Researcher: The target is a WYL domain-containing protein from Actinomycetes: MNTWPCQAEVILDRPAHEVIPYVRDGLVEALDSSRSRLQLGAWSWAGLAATLARWDADIEVVSPAELRAAFADLADRAKRAAGSGPAVRPLGE

The starting antibody Fv, numbered sequentially along each chain, is: VH: QVQLQQSGPEVVKPGASVKMSCKASGYTFTKYLMHWVRQKPGQGLDWIGYIYIEYGYTDYDEKFKGKATLTSDTSTSTAYMELSSLRSEDTAVYYCARGSTVVNISRRFDYWGQGTLVTVSS VL: DIVMTQSPDSLAVSLGERVTMNCKSSQSLLDDDNGRNYLAWYQQKPGQSPKLLIYWASTRESGVPDRFSGSGSGTDFTLTISSVQAEDVAVYYCQQYYNGITFGGGTKLEIK

Structure prediction before any mutation:
Amino acid sequence: MNTWPCQAEVILDRPAHEVIPYVRDGLVEALDSSRSRLQLGAWSWAGLAATLARWDADIEVVSPAELRAAFADLADRAKRAAGSGPAVRPLGE
Amino acid sequence: QVQLQQSGPEVVKPGASVKMSCKASGYTFTKYLMHWVRQKPGQGLDWIGYIYIEYGYTDYDEKFKGKATLTSDTSTSTAYMELSSLRSEDTAVYYCARGSTVVNISRRFDYWGQGTLVTVSS
Amino acid sequence: DIVMTQSPDSLAVSLGERVTMNCKSSQSLLDDDNGRNYLAWYQQKPGQSPKLLIYWASTRESGVPDRFSGSGSGTDFTLTISSVQAEDVAVYYCQQYYNGITFGGGTKLEIK
């Protein structure tokens, strides 16, 4: 009955047995011995990206584009936090 | 229709081991976690552990590590639990249980076996 | 471990009465990211396996009568039976699945 408004499919560079303990409910399938395919959801795209970013592993977004956009936004904030801005970035953009 | 059929009751002496079975039907056996739960006489429910059938990965509650061993046989769609070094306080009904049909990882239990009574007596 | 405490231990009510029973967790069961409480309720009739009634604190499992409802959030949860029927004689258990899996001690419902 209740479903997540933001649902995504990702590939995570972690074996399934490392991922399963941290999933309360959802789809986790081994893609191969080192990678997992996940289908999961959240109430917001920003929230989903933040949850996935907690993994110390590469992430491939299979779908949808909204999650890729959320990761791009997260990357911009992380770049600013690290102090590595573009060489020329006007204030007040 | 998902069904979980468990093996019959066991009466054993202290120090023995017992291996019980849970035969699954009505779904793709290999794709889901199979959980096991203990209920001592007149008491509540204790989660024992799970097995992820396709890959044989197991996880156990701390108090059952070294006590319970979960295995499966995919050719017969049967999950097994072996309990070792049994004592009188291990007398209980033991259930296999599975979560939702929609997701392969679920930690709430939509489907239960009928239970296997293990009686440990001198 | 998250400790689950149910109250009362037992209830005796007349047919048709409204019943409430409580479940309290030692930690919040609310996932801030998805807004869900990872709590389930089970019914175990005498001599039977447990049967799932409610999950995510308030979502009724398919086939469960409308008279059963779940409510609450965070650490405090309630199961309500709006009009008790004879077949509702059972022990009721709550279960958290937020971190690990633990069950409450149960509430026994009887008809007086």

Modeller: Every structure and every effect on binding here is a computational prediction, not a measurement.

Researcher: Are light N34->T and G35->R likely to strengthen binding?

Modeller: Yes, likely, and this design becomes the incumbent. Light T34 keeps the asparagine's packing against target W4 and backbone hydrogen bond with W43, and adds a backbone hydrogen bond with W4. Light R35 lies against target W43, which glycine only grazed. Either edit could supply the gain.

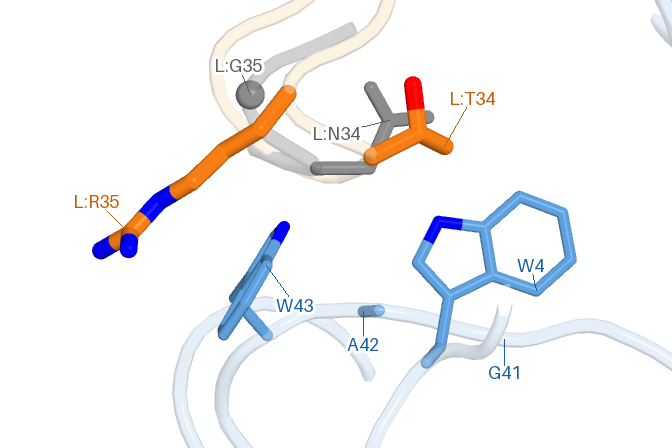
Light N34->T and G35->R, with old side chains gray, new ones orange, and target W4, G41, A42 and W43 blue. Dashes in these pictures mark polar contacts in a single prediction; the text goes by what most predictions agree on, which may be fewer bonds.

Researcher: Would light T34->Y and R35->L tighten the grip?

Modeller: No, the predicted grip is far weaker, so the incumbent stays. The replaced residues touched target W4 and W43, and the variant has no reliable pose to compare. Tyrosine may be too bulky there, or leucine a poor substitute for the long arginine.

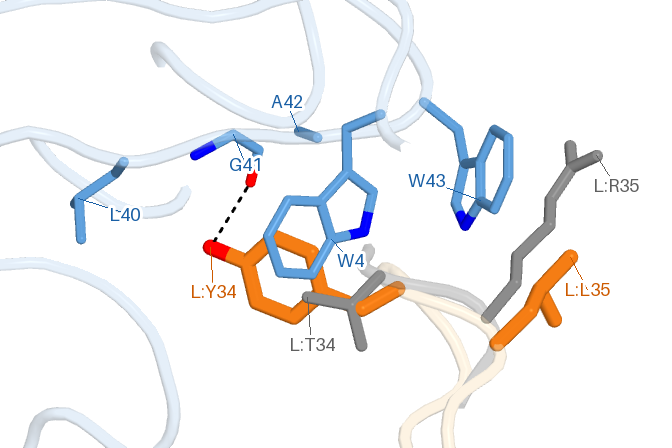
Light T34->Y and R35->L near target W4, L40 and W43.

Researcher: Do heavy S106->E and light Y38->G reduce the binder's hold?

Modeller: Yes, the modelled hold drops sharply, and the placement becomes uncertain. Glycine removes the ring that rested on target R24, while glutamate puts a negative charge where serine skimmed target R24 and the acidic D25. Both are plausible costs.

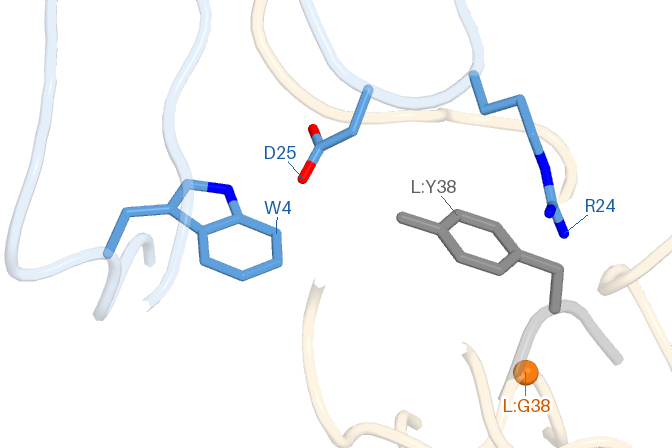
Light Y38->G near target W4, R24 and D25.

Researcher: Is binding likely to improve with heavy Y55->R and Y57->R?

Modeller: No, it is predicted to weaken greatly. Heavy Y55 lay against target E29 and A30, bonding to the A30 backbone, and heavy Y57 covered target A16, H17 and I20. Flexible, charged arginines may replace that aromatic packing poorly, though their own contacts cannot be established.

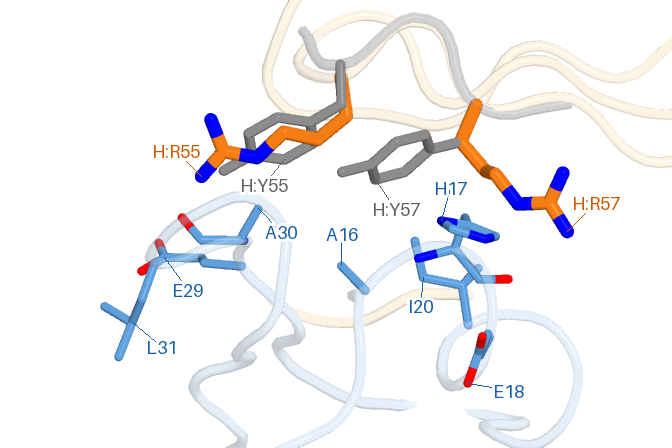
Heavy Y55->R and Y57->R laid onto the earlier design's pose, near target A16, H17, I20, E29 and A30.

Researcher: Would heavy R108->L with light Y98->V strengthen the grip?

Modeller: No, the computed grip is much weaker, with no dependable pose. Leucine cannot make heavy R108's salt bridge to target D25. Valine lacks the ring of light Y98, a residue that met target R24 through packing and a backbone hydrogen bond. The two effects cannot be separated.

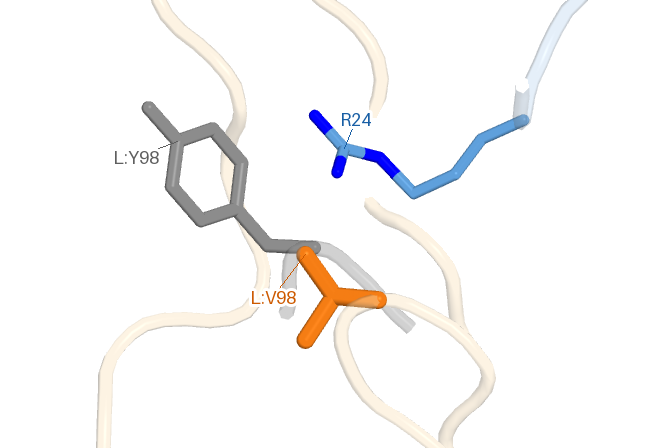
Light Y98->V beside target R24.

Researcher: Do heavy I105->L and S106->E loosen the hold?

Modeller: Yes, the predicted hold is reduced. Leucine still touches target I20, V23 and V28 but loses isoleucine's packing and backbone hydrogen bond with G26. Heavy E106 sits against target D25, suggesting charge repulsion. Light R36 and Y38 gain polar contacts with target D25, but heavy N104 loses its bond to target V28, and heavy Y57 gives up some packing.

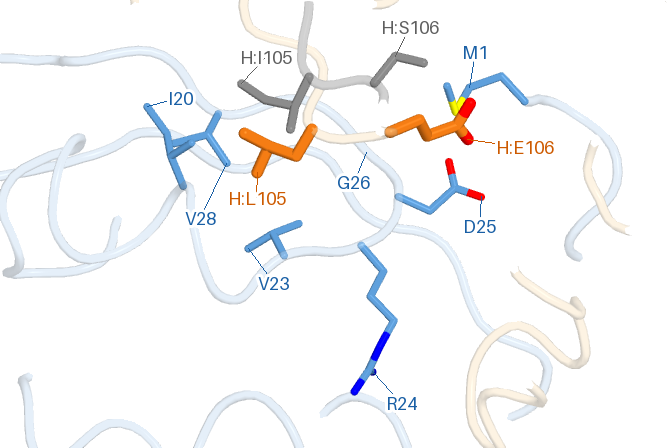
Heavy I105->L and S106->E among target I20, V23, D25, G26 and V28.

Researcher: Are heavy V103->M and light Y38->H likely to strengthen binding?

Modeller: No, they probably weaken it severely. Heavy V103 touched target G26 and light Y38 rested on target R24, and the variant cannot be placed with confidence. As with light Y38->G, losing the tyrosine is a suspect, but neither round isolates it.

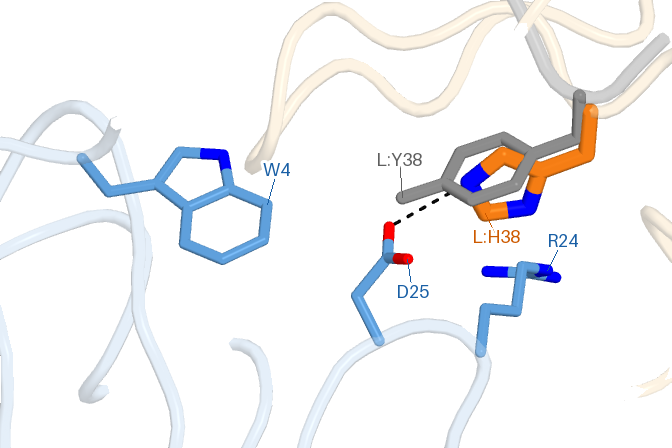
Light Y38->H near target W4, R24 and D25.

Researcher: Would heavy Y57->S and N104->Q improve the grip?

Modeller: No, predicted binding stays roughly where it was, and the incumbent remains. Serine keeps only the contact with target H17. Glutamine gives up packing on target L27 and the bond to the V28 backbone, merely brushing G26. Heavy R108 loses its salt bridge to target D25, while light Y38 and W56 settle against that aspartate, perhaps compensating.

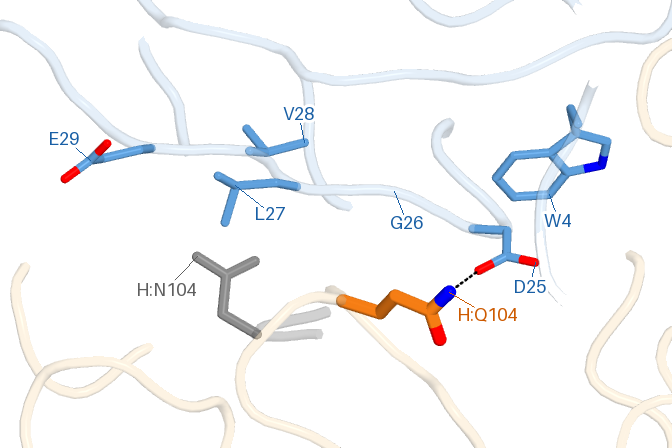
Heavy N104->Q near target G26, L27 and V28.

Researcher: Do heavy N104->S and light D33->Y reduce the hold?

Modeller: Yes, the hold is expected to weaken. Serine loses the asparagine's contacts with target L27 and V28. Light Y33 trades a hydrogen bond to target T51 for packing on G47 and A50, and neighbouring light T34 loses its backbone bond with target W43. The large ring may displace the loop.

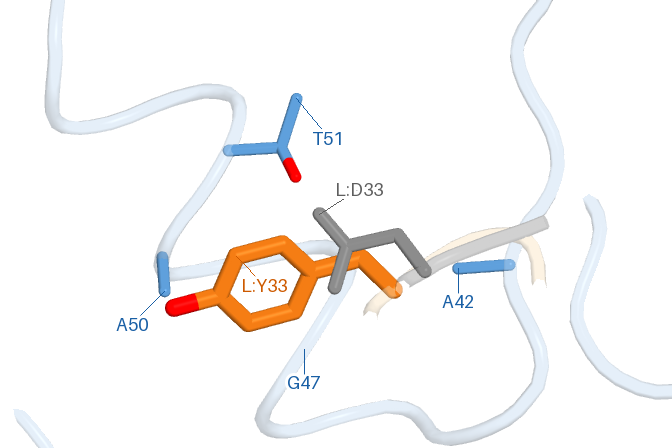
Light D33->Y near target A42, G47, A50 and T51.

Researcher: Are light Y97->R and Y98->H likely to help binding?

Modeller: No, predicted binding is far weaker, and no trustworthy pose emerges. Light Y97 only skirted target R24 and D25, whereas light Y98 lay against R24. An added arginine could repel that target residue, and histidine offers it a smaller ring.

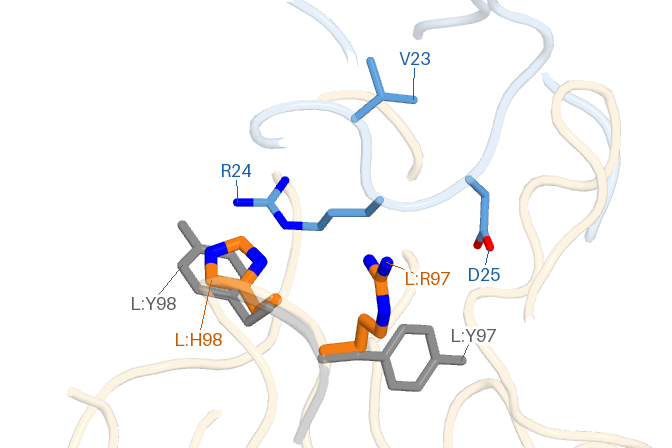
Light Y97->R and Y98->H laid onto the earlier design's pose, near target V23, R24 and D25.

Researcher: Would heavy Y52->L and light Y98->D strengthen the grip?

Modeller: No, the modelled grip weakens greatly, leaving the new contacts unknown. Heavy Y52 touched target I20 and bonded to the V28 backbone, which leucine's side chain cannot do. Aspartate might seem a good partner for target R24, but any attraction apparently fails to offset losing both tyrosines.

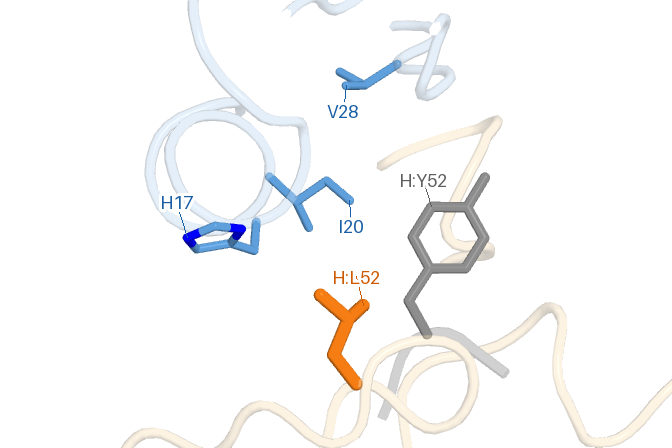
Heavy Y52->L near target H17, I20 and V28.

Researcher: Do heavy I105->V and light D33->L weaken the hold?

Modeller: No, the predicted hold becomes firmer, and both edits enter the incumbent. Light L33 replaces aspartate's hydrogen bond to target T51 with packing across A42, G47, L48 and T51, retaining the backbone bond with W43. That largely nonpolar patch plausibly prefers leucine to a charge. Heavy V105 keeps target I20, V23 and V28 but lets go of G26, and light Y38 and W56 gain packing on target D25. Neither edit can be credited alone.

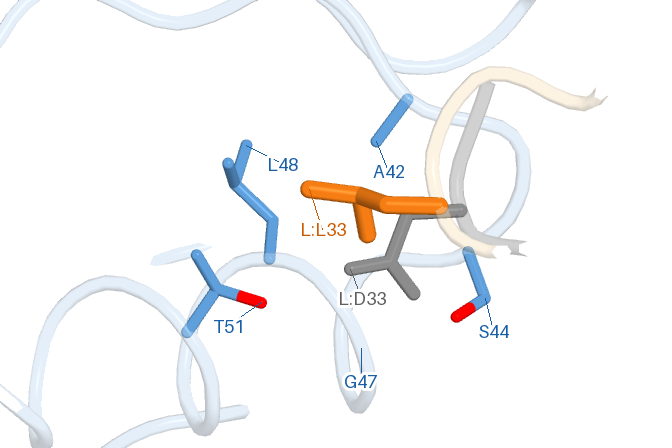
Light D33->L among target A42, G47, L48 and T51.

Researcher: Are heavy N104->S and light L33->K likely to strengthen binding?

Modeller: No, a large loss is predicted. Lysine keeps contact with target G47 and W43 but loses A42, L48 and T51. Serine retains target L27 and adds hydrogen bonds to the G26 and V28 backbones, so the charged lysine looks the likelier cause. However, heavy N104->S also appeared in an earlier losing pair.

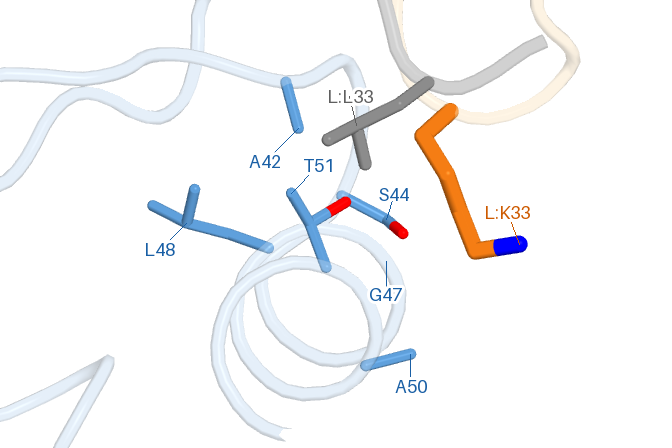
Light L33->K near target A42, G47, L48 and T51.

Researcher: Would heavy N104->I and light T34->V tighten the grip?

Modeller: No, the computed grip is far weaker. Isoleucine still touches target L27, and valine preserves threonine's contacts with target W4 and W43. Light W56 slips off target W4, but the contacts do not explain so large a drop.

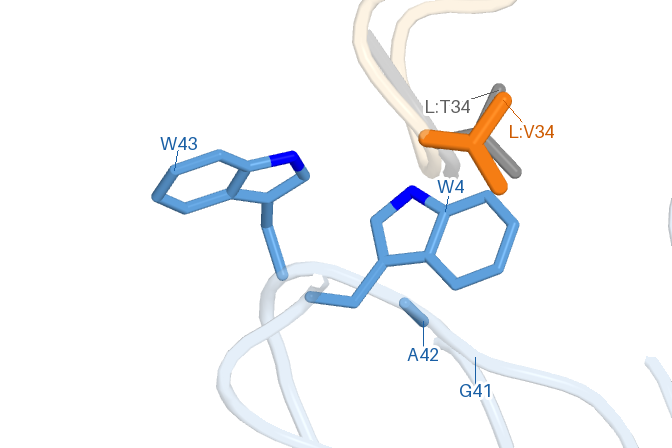
Light T34->V near target W4, A42 and W43.

Researcher: Do heavy V103->H and light L30->F reduce the hold?

Modeller: No, the modelled hold is firmer, and this becomes the incumbent. Valine by now scarcely reached target G26. Histidine lies against target W4, D25 and G26, hydrogen bonding to D25 and the G26 backbone, so a polar ring seems to suit this spot. Light position 30 has no stable target contact before or after. That points to histidine, although an indirect effect of phenylalanine remains possible.

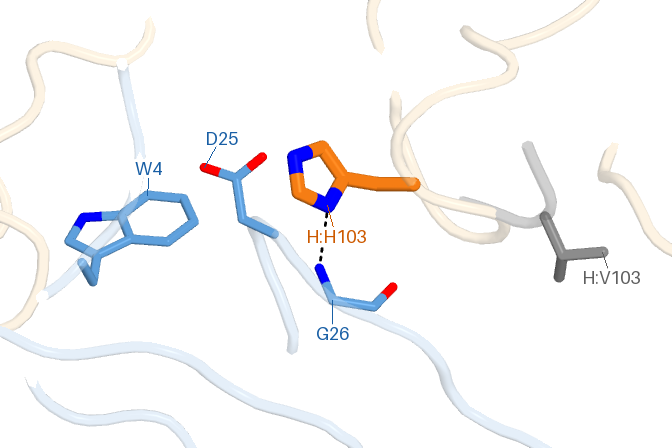
Heavy V103->H near target W4, D25 and G26, with the old binder laid onto the new pose.

Researcher: Are light Y38->S and Y98->R likely to improve binding?

Modeller: No, they probably weaken it greatly, and the pose is unresolved. Both tyrosines lay against target R24, and light Y38 also touched and hydrogen bonded to target D25. Serine probably cannot reach as far, and arginine would bring like charge toward target R24.

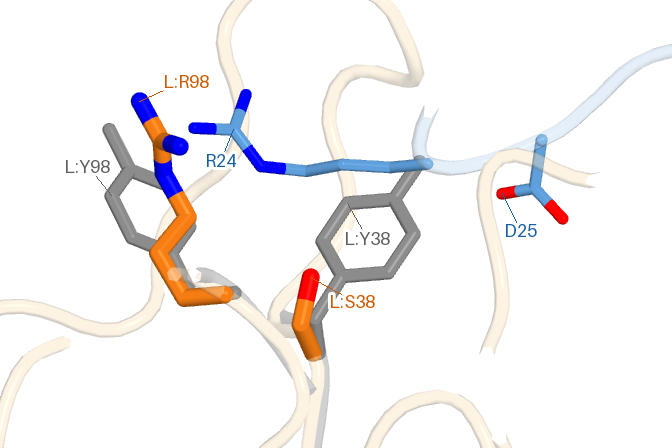
Light Y38->S and Y98->R laid onto the earlier design's pose, beside target R24 and D25.

Researcher: Would heavy Y55->M and light L33->M strengthen the grip?

Modeller: No, predicted binding is about the same, so neither is kept. Heavy M55 still touches target A30 but loses the bond to its backbone, while heavy Y52 switches its bond from target V28 to A30. Light M33 keeps leucine's contacts except target G47, consistent with a patch that accepts nonpolar, nonaromatic side chains.

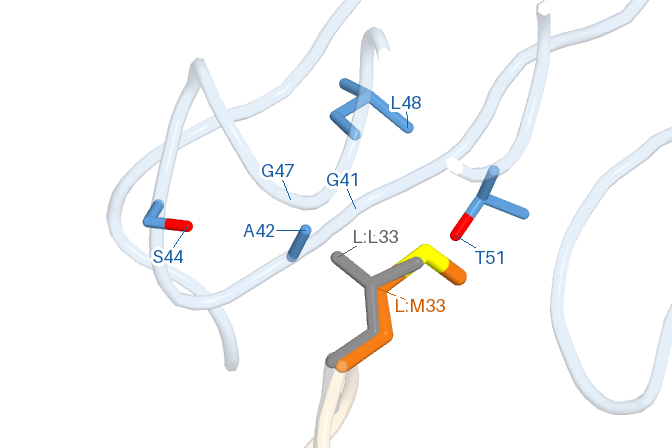
Light L33->M among target A42, G47, L48 and T51.

Researcher: Which design comes out best overall?

Modeller: The incumbent carrying heavy V103->H and I105->V with light L30->F, D33->L, N34->T and G35->R. It is predicted to bind far better than the start, with a confidently modelled interface: VH: QVQLQQSGPEVVKPGASVKMSCKASGYTFTKYLMHWVRQKPGQGLDWIGYIYIEYGYTDYDEKFKGKATLTSDTSTSTAYMELSSLRSEDTAVYYCARGSTVHNVSRRFDYWGQGTLVTVSS VL: DIVMTQSPDSLAVSLGERVTMNCKSSQSLFDDLTRRNYLAWYQQKPGQSPKLLIYWASTRESGVPDRFSGSGSGTDFTLTISSVQAEDVAVYYCQQYYNGITFGGGTKLEIK

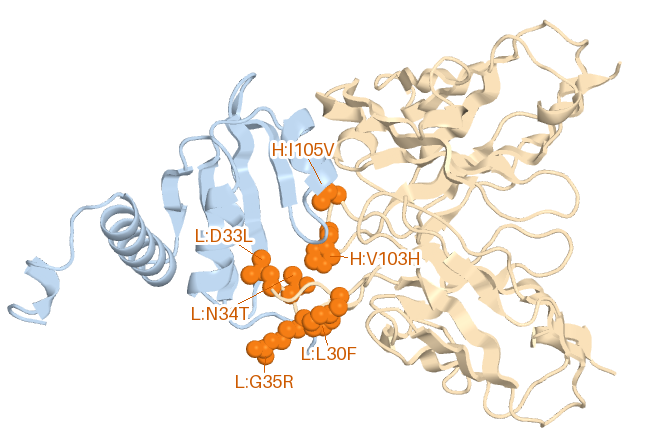
The whole final complex, with the target pale blue, the binder pale orange and side chains that differ from the start as orange spheres.

Researcher: What does this target want from a binder?

Modeller: The predictions favor surrounding target R24 and D25 with rings and complementary polar groups. Light Y38 and Y98 lie against the arginine, and light D31 pairs with its charge. Heavy H103 and light Y38 and W56 hydrogen bond to the aspartate. Heavy R108 adds a salt bridge, although one variant loses it without an evident net cost.

On the nonpolar surfaces, they favor leucine or perhaps methionine at light 33 for target A42, L48 and T51, and valine at heavy 105 for target I20, V23 and V28. Light T34 and R35 suit target W4 and W43, while heavy Y52, Y55 and N104 supply hydrogen bonds to the target backbone at V28 and A30.

They disfavor replacing light Y38 or Y98, charge or a bulky ring at light 33, glutamate at heavy 106, and arginines at heavy 55 and 57. Because the edits all come in pairs, each preference for a single position remains an inference.